# Side chains at the interface of a minibinder and a sigma factor sensor

The starting design is a 68-residue, three-helix minibinder, modelled against a largely helical surface of the sensor of an ECF-type sigma factor from Planktosalinus. All structures and outcomes here are computed, and none has been checked by experiment.

Target sequence: MKKTTILFILALSVVSIGFGQKKSHDEIKALKTAFITQQLELTSSEAEKFWPVYNSYDSEIHKLRKEYRDHVKTAFEGDMDTVSQQDAAEILQHIKQHREKENRLETQLESDLVKQLGAKRVLKLKKAEYDFKMQLLKKYRGRKK

Starting binder sequence: EDFEYLSYEQKLILRDAAKEAKEKLGPLGASDEEITAAAVKKFIQIAPNSTPFQVLDAIDFVEELLKQ

Predicted complex (target, then binder):
């Protein structure tokens, strides 16, 4: 679905529950991008280097988490009493490999960004990511008044 | 029904957080909205790598749990 000028304007204020979170994916990414840029006080030059690295990580972690969720979904939603010992071992190995892959991606991102911006700004990034999620929750708490 | 972005492990975390929030806040007269917000706040705090999309799904998931 194409975004309209109205949806673009709304991207700076509040995620509309009437749009559904699945349909608002690009809108939330735009809000997050604007929020992080502001919180880290990125110059244009810094933003040109930061966002390709951050977005590459975001794409890879999203793909990894989707593959993991799809892979283990039927195992955890099914009857565990019917899971064979061998199937259980394979699932446990996949869970372990997933954690290792996530950790490797996260560690690489942090290392790359510390080189670009220094440790203080990377810490500010973690705070900004937390604060953005809290702002989404704060808007939820106000929607039914 | 579908919570596209939530993993099984995250649903377990949210179920426990919702139960804790209801036990603490229910006797104080908290609304389902207040209990949901408390549970999702706990989720954000203990799952710092969660995404904004997972937070939005978490809200809907806890709301559905409280309606049961």
């Amino acid at each position: 679905m194409k975004k309209t000028t109205i949806l673009f304007i709304l991207a700076l204020s509040v995620v509309s529950i009437g749009f559904g979170q699945k349909k608002s994916h690009d809108e939330i990414k735009a809000l997050k991008t604007a929020f992080i840029t502001q919180q880290l006080e990125l110059t244009s030059s810094e933003a040109e280097k930061f966002w390709p690295v951050y977005n590459s990580y975001d794409s890879e972690i999203h793909k990894l988490r989707k593959e993991y969720r799809d892979h283990v979904k039927t195992a955890f939603e099914g009857d565990m009493d019917t899971v064979s010992q061998q199937d259980a071992a394979e699932i446990l190995q996949h869970i372990k490999q997933h954690r290792e892959k996530e950790n490797r991606l996260e560690t690489q991102l942090e290392s790359d960004l510390v080189k670009q911006l220094g440790a203080k700004r990377v810490l500010k990034l973690k705070k900004a990511e937390y604060d953005f999620k809290m702002q989404l929750l704060k808007k939820y708490r106000g929607r039914k008044k | 029904e579908d919570f596209e972005y939530l993993s099984y492990e995250q649903k377990l975390i949210l179920r426990d957080a919702a139960k804790e929030a209801k036990e603490k806040l229910g006797p104080l007269g908290a609304s389902d909205e207040e209990i949901t917000a408390a549970a999702v706040k706990k989720f954000i705090q203990i799952a710092p790598n969660s995404t904004p999309f997972q937070v939005l799904d978490a809200i809907d998931f806890v709301e559905e749990l409280l309606k049961q």

The binder's opening loop and helix 1 lie against target Tyr68, Arg69 and Phe76, while helix 2 follows the target from Tyr130 to Arg141. The next loop hydrogen-bonds to target Arg65, Glu106 and Lys133, and helix 3 spans target Ile28, Leu136 and Tyr140. Each trial mutates the parent sequence, meaning the best binder design so far, and is judged against it.

## Helices 2 and 3 and their connecting loop

Trial 1 combines Leu56Trp and Glu63Asp. Binder Leu56 rests on target Ile28, and binder Glu63 hydrogen-bonds to target Tyr140 and forms a salt bridge with target Arg143. Predicted affinity falls far below that of the parent sequence. The variant cannot be placed reliably, so its contacts offer no explanation. The bulkier ring, the shorter acid or both could be responsible.

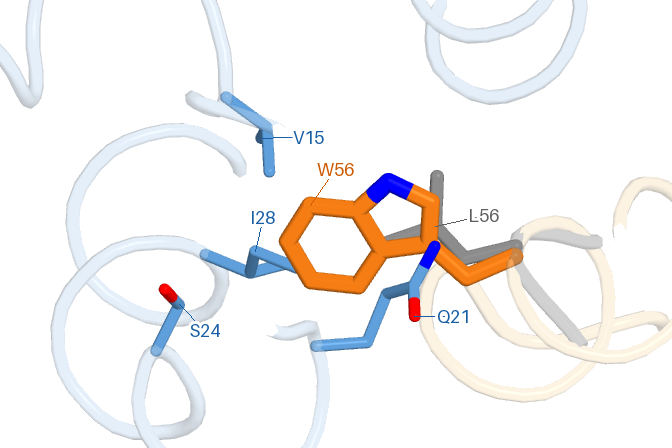
Leu56Trp laid onto the parent's pose, with the old side chain gray, the new one orange and target Val15, Gln21, Ser24 and Ile28 blue. Each close-up shows one of several predicted models, with close polar atoms joined by dashes; the description keeps to bonds found in a majority of the models.

Trial 2 pairs Ile44Gln with Phe53Leu. Binder Ile44 nestles among target Tyr130, Lys133, Met134 and Leu137, while binder Phe53 covers target His25, Ile28 and Lys29. Predicted affinity drops sharply, and no dependable pose emerges. Adding polarity to one packing site and shrinking the side chain at another may both be costly.

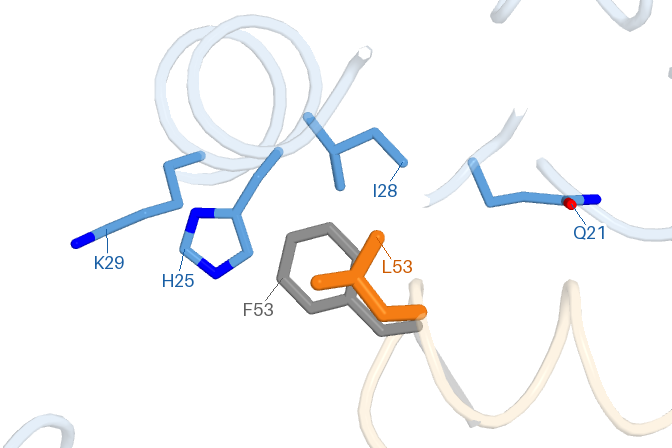
Phe53Leu laid onto the parent's pose, beside target His25, Ile28 and Lys29.

Trial 3 makes Asn49Met and Gln54Arg. Binder Asn49 hydrogen-bonds to target Glu106 and, through its backbone, to target Arg65, which binder Gln54 only grazes. The pair makes a poorer predicted binder. The pose shifts, with Met49 meeting target Lys126 and Arg54 engaging target His25 and Asp58. Binder Pro48 and Ser50 lose their hydrogen bonds to target Lys133, which probably outweighs the new contacts.

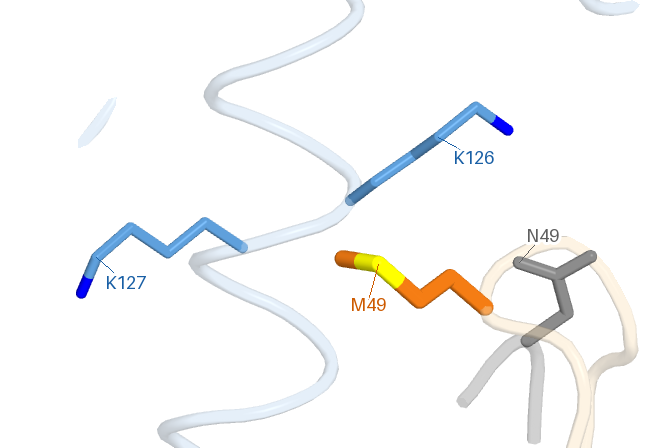
Asn49Met near target Lys126 and Lys127, with the parent laid onto the new pose.

Trial 4 tests Asp60Thr, at a helix 3 position with no lasting target contact. The mutation leaves modelled binding about where it was and is not kept. Threonine finds no partner either. Binder Glu33 loses contact with target Arg141, and binder Glu63 its salt bridge, suggesting that neither interaction is essential.

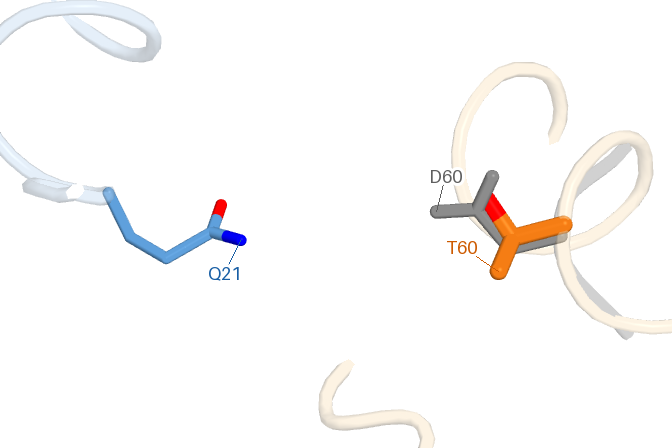
Asp60Thr with target Gln21.

Trial 5 introduces Leu56Phe, replacing the leucine that lies against target Ile28. This lowers predicted affinity. The ring reaches target Leu136 as well as Ile28, while binder Glu63 loses its salt bridge. That loss is tolerated in trial 4, so an awkward fit of the rigid ring seems the likelier cause.

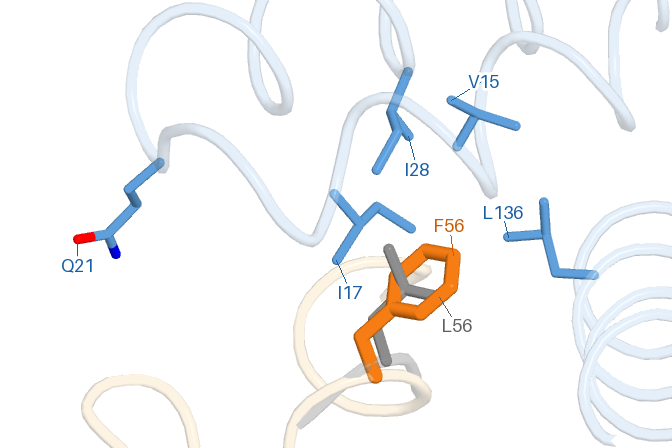
Leu56Phe with target Gln21, Ile28 and Leu136.

## The opening loop, helix 1 and helix 3

Trial 6 brings together Ser7Tyr and Lys24Arg. Binder Ser7, in the opening loop, just brushes target Arg69, and binder Lys24, in helix 1, has no steady partner. Computed affinity stands above that of the parent sequence, and both mutations are carried forward. Tyr7 lies against target Arg65, Tyr68 and Arg69, and binder Thr51 also settles onto that Arg65. Arginine stems and a tyrosine ring offer nonpolar surface that serine is too small to cover. Since Arg24 stays unengaged, position 7 is the likelier contributor, though it is not tested alone.

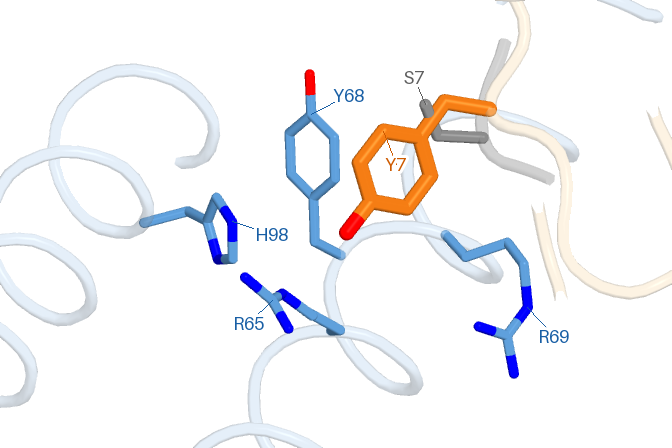
Ser7Tyr with target Arg65, Tyr68, Arg69 and His98.

Trial 7 makes Val55Thr in helix 3, where valine leans on target Lys133. Predicted affinity stays about the same, and valine is retained. Threonine only skims target Lys133 and Leu136, but its similar branched shape may explain the tolerance.

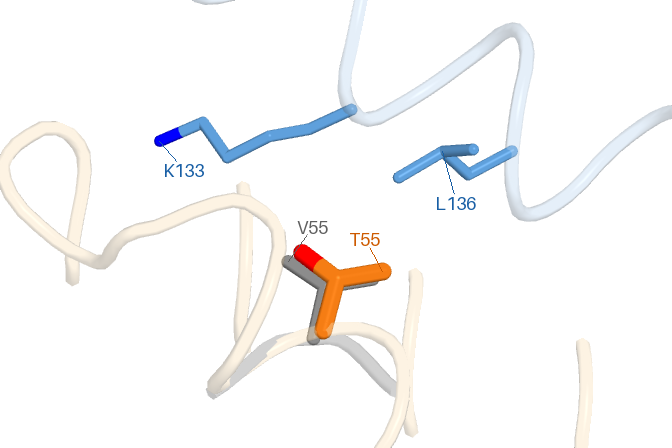
Val55Thr with target Lys133 and Leu136.

Trial 8 combines Glu9Asp with Leu56Phe. Binder Glu9, in helix 1, touches and hydrogen-bonds to target Tyr68, and binder Leu56 meets target Ile28. The variant is predicted to be a poorer binder than the parent sequence. Asp9 loses its hold, probably for lack of reach, while Phe56 contacts target Lys23, Ile28 and Leu136. Because Leu56Phe is unfavorable alone in trial 5, the cost of Glu9Asp is uncertain.

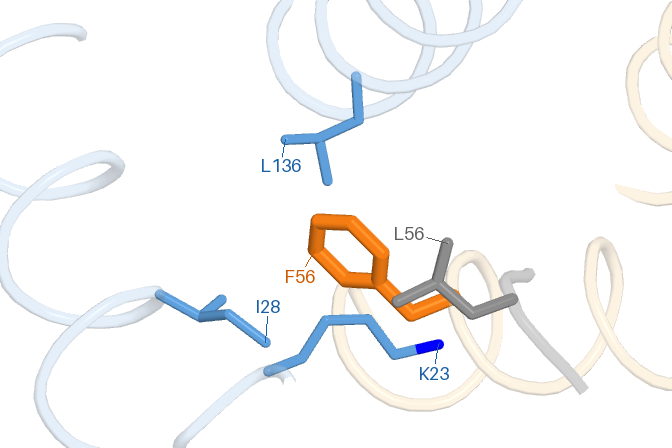
Leu56Phe with target Lys23, Ile28 and Leu136.

Trial 9 changes two loop residues through Glu4Phe and Thr51Trp. The backbone of binder Glu4 hydrogen-bonds to target Arg69, and binder Thr51 rests on target Arg65. Together the mutations shift modelled binding very unfavorably. Phe4 keeps the backbone bond and Trp51 touches target His62 and Arg65, so the contacts do not explain the loss. Crowding by tryptophan is one possibility.

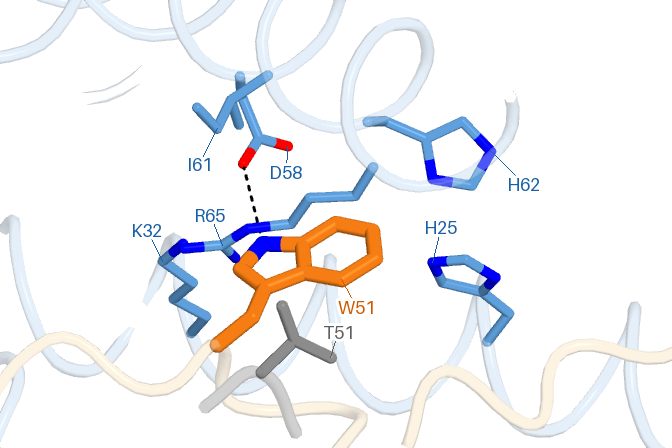
Thr51Trp with target His25, Ile61, His62 and Arg65.

Trial 10 pairs Tyr8Phe with Gln54Glu. Binder Tyr8 sits against target Phe76, and binder Gln54 has no stable contact. Introducing the pair raises predicted affinity, and this variant becomes the parent sequence. Phe8 preserves the aromatic contact, while Glu54 forms a salt bridge with target Arg65, which binder Thr51 releases. Binder Tyr5 also gains contact with target His25 and His62. The charge pairing is a plausible cause, although removing the hydroxyl at position 8 may contribute.

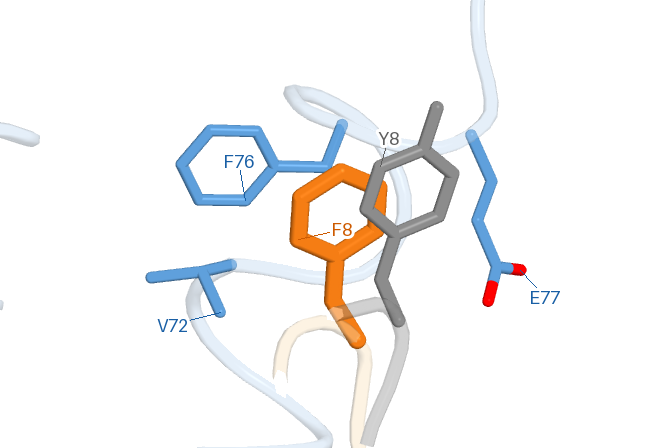
Tyr8Phe with target Val72, Phe76 and Glu77.

## Nonpolar patches across the interface

Trial 11 tests Leu56Met, again at the leucine facing target Ile28. Expected affinity is about level with that of the parent sequence, which is retained. Methionine lightly touches target Ile28 and Leu136, and binder Phe53 loses contact with target Lys29. A flexible chain may be easier to accommodate here than an aromatic ring.

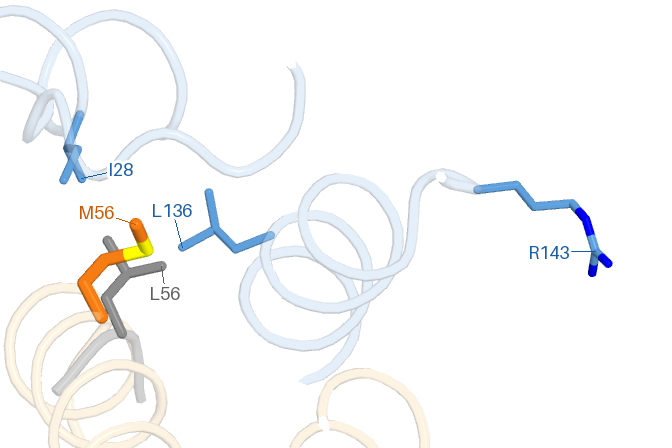
Leu56Met with target Ile28, Leu136 and Arg143.

Trial 12 makes Leu6Phe and Ile44Glu. Binder Leu6 grazes target Arg69, while binder Ile44 occupies the patch of target Tyr130, Lys133, Met134 and Leu137. Predicted affinity goes down steeply. Phe6 remains peripheral, and Glu44 gains a salt bridge to target Lys133 but loses target Tyr130 and Leu137. Stripping water from a charge in a nonpolar patch probably costs more than the bridge repays. Trial 2 fits a dislike of polarity here, though neither trial isolates position 44.

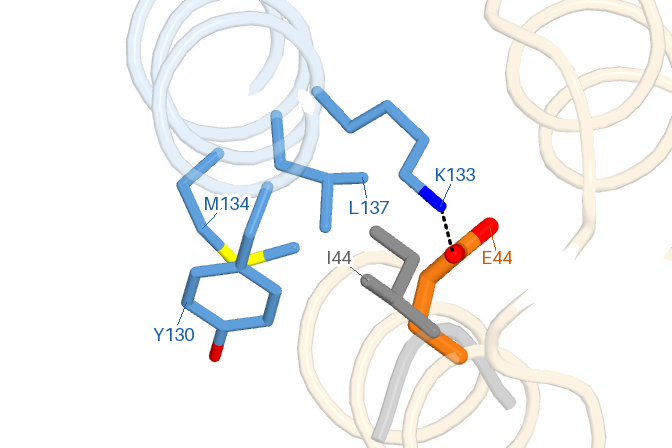
Ile44Glu with target Tyr130, Lys133, Met134 and Leu137.

Trial 13 introduces Tyr7Met, replacing the ring that covers target Arg65, Tyr68 and Arg69. This makes a better predicted binder and is carried forward. Methionine touches the same residues, and the backbone of binder Tyr5 gains a hydrogen bond to target Arg69. The slimmer, flexible side chain may let the loop settle more closely.

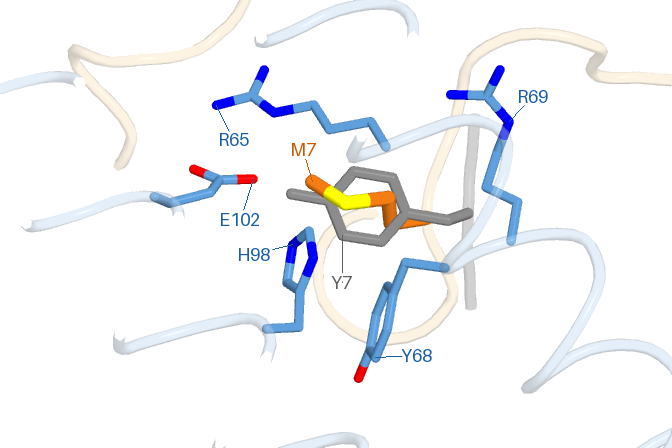
Tyr7Met with target Arg65, Tyr68, Arg69, His98 and Glu102.

## Polar edges and helix 2

Trial 14 makes Asn49Ser, where asparagine hydrogen-bonds to target Arg65 and Glu106. The mutation leaves computed binding essentially unchanged and is not adopted. Serine keeps the backbone bond to target Arg65 and trades the bond to target Glu106 for another to that arginine. One polar contact appears to substitute for the other.

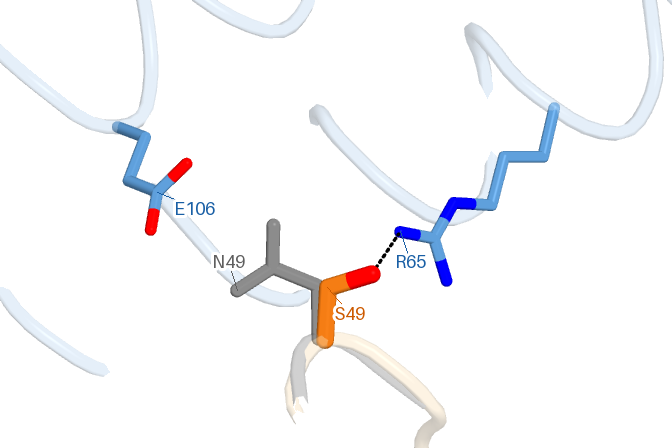
Asn49Ser with target Arg65 and Glu106.

Trial 15 combines Glu4Pro and Glu63Arg. Binder Glu4 holds target Arg69 through its backbone, and binder Glu63 has no steady contact in the current parent sequence. The pair keeps predicted affinity about the same and is set aside. Pro4 preserves the backbone bond and Arg63 finds no partner, so neither glutamate side chain seems necessary.

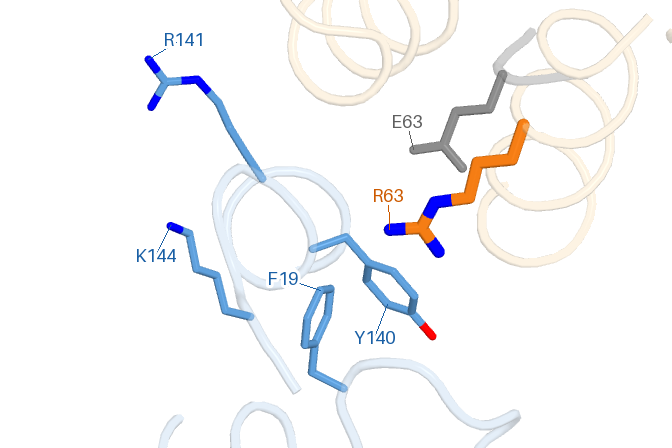
Glu63Arg with target Phe19, Tyr140, Arg141 and Lys144.

Trial 16 makes Glu33Lys and Ile44Leu in helix 2. Binder Glu33 lies against target Arg141, and binder Ile44 against target Tyr130, Lys133 and Met134. Predicted affinity stands roughly level with that of the parent sequence, which stays in place. Lys33 touches target Tyr140 and Arg141 and hydrogen-bonds to the backbone of target Arg143, close to that residue's like charge. Leu44 loses target Tyr130 but keeps the other partners. Gains and losses may cancel.

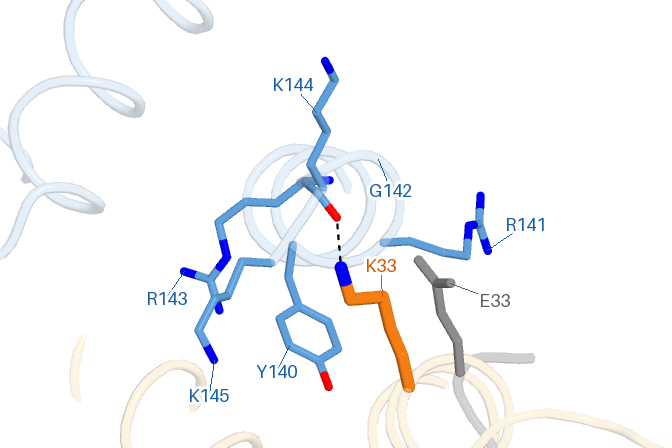
Glu33Lys with target Tyr140, Arg141, Arg143 and Lys144.

## The whole interface

The best design is that of trial 13, which carries Ser7Met, Tyr8Phe, Lys24Arg and Gln54Glu relative to the start. Its interface is modelled with confidence, and its predicted binding is far better than the starting design's.

Final binder sequence: EDFEYLMFEQKLILRDAAKEAKERLGPLGASDEEITAAAVKKFIQIAPNSTPFEVLDAIDFVEELLKQ

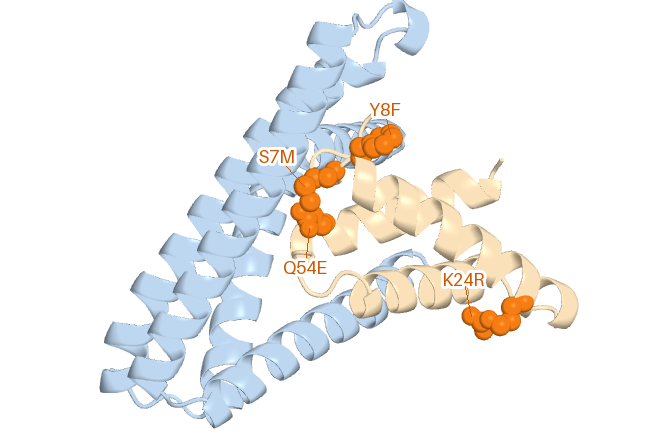
The final complex, with the target pale blue, the binder pale orange and side chains that differ from the start as orange spheres.

The predictions favor a binder that covers target Arg65, Tyr68 and Arg69 from position 7, with methionine preferred over tyrosine. As a pair, they also favor phenylalanine at binder position 8, against target Phe76, and glutamate at 54, opposite target Arg65. Binder position 44 appears to need a nonpolar side chain such as isoleucine or leucine, 56 accepts leucine or methionine, and 49 suits a small polar residue.

The favored design also keeps binder Glu9 on target Tyr68, binder Phe53 on target Ile28, and the hydrogen bonds from binder Pro48 and Ser50 to target Lys133. Binder Val40, Pro52 and Ile59 supply nonpolar contacts around target Leu136 and Leu137. None of these positions is tested alone.

The predictions argue against aromatic rings at binder position 56. On the weaker evidence of paired mutations, they also discourage polar residues at 44, large aromatics at 4 and 51 together, and changes that pull the connecting loop away from target Lys133.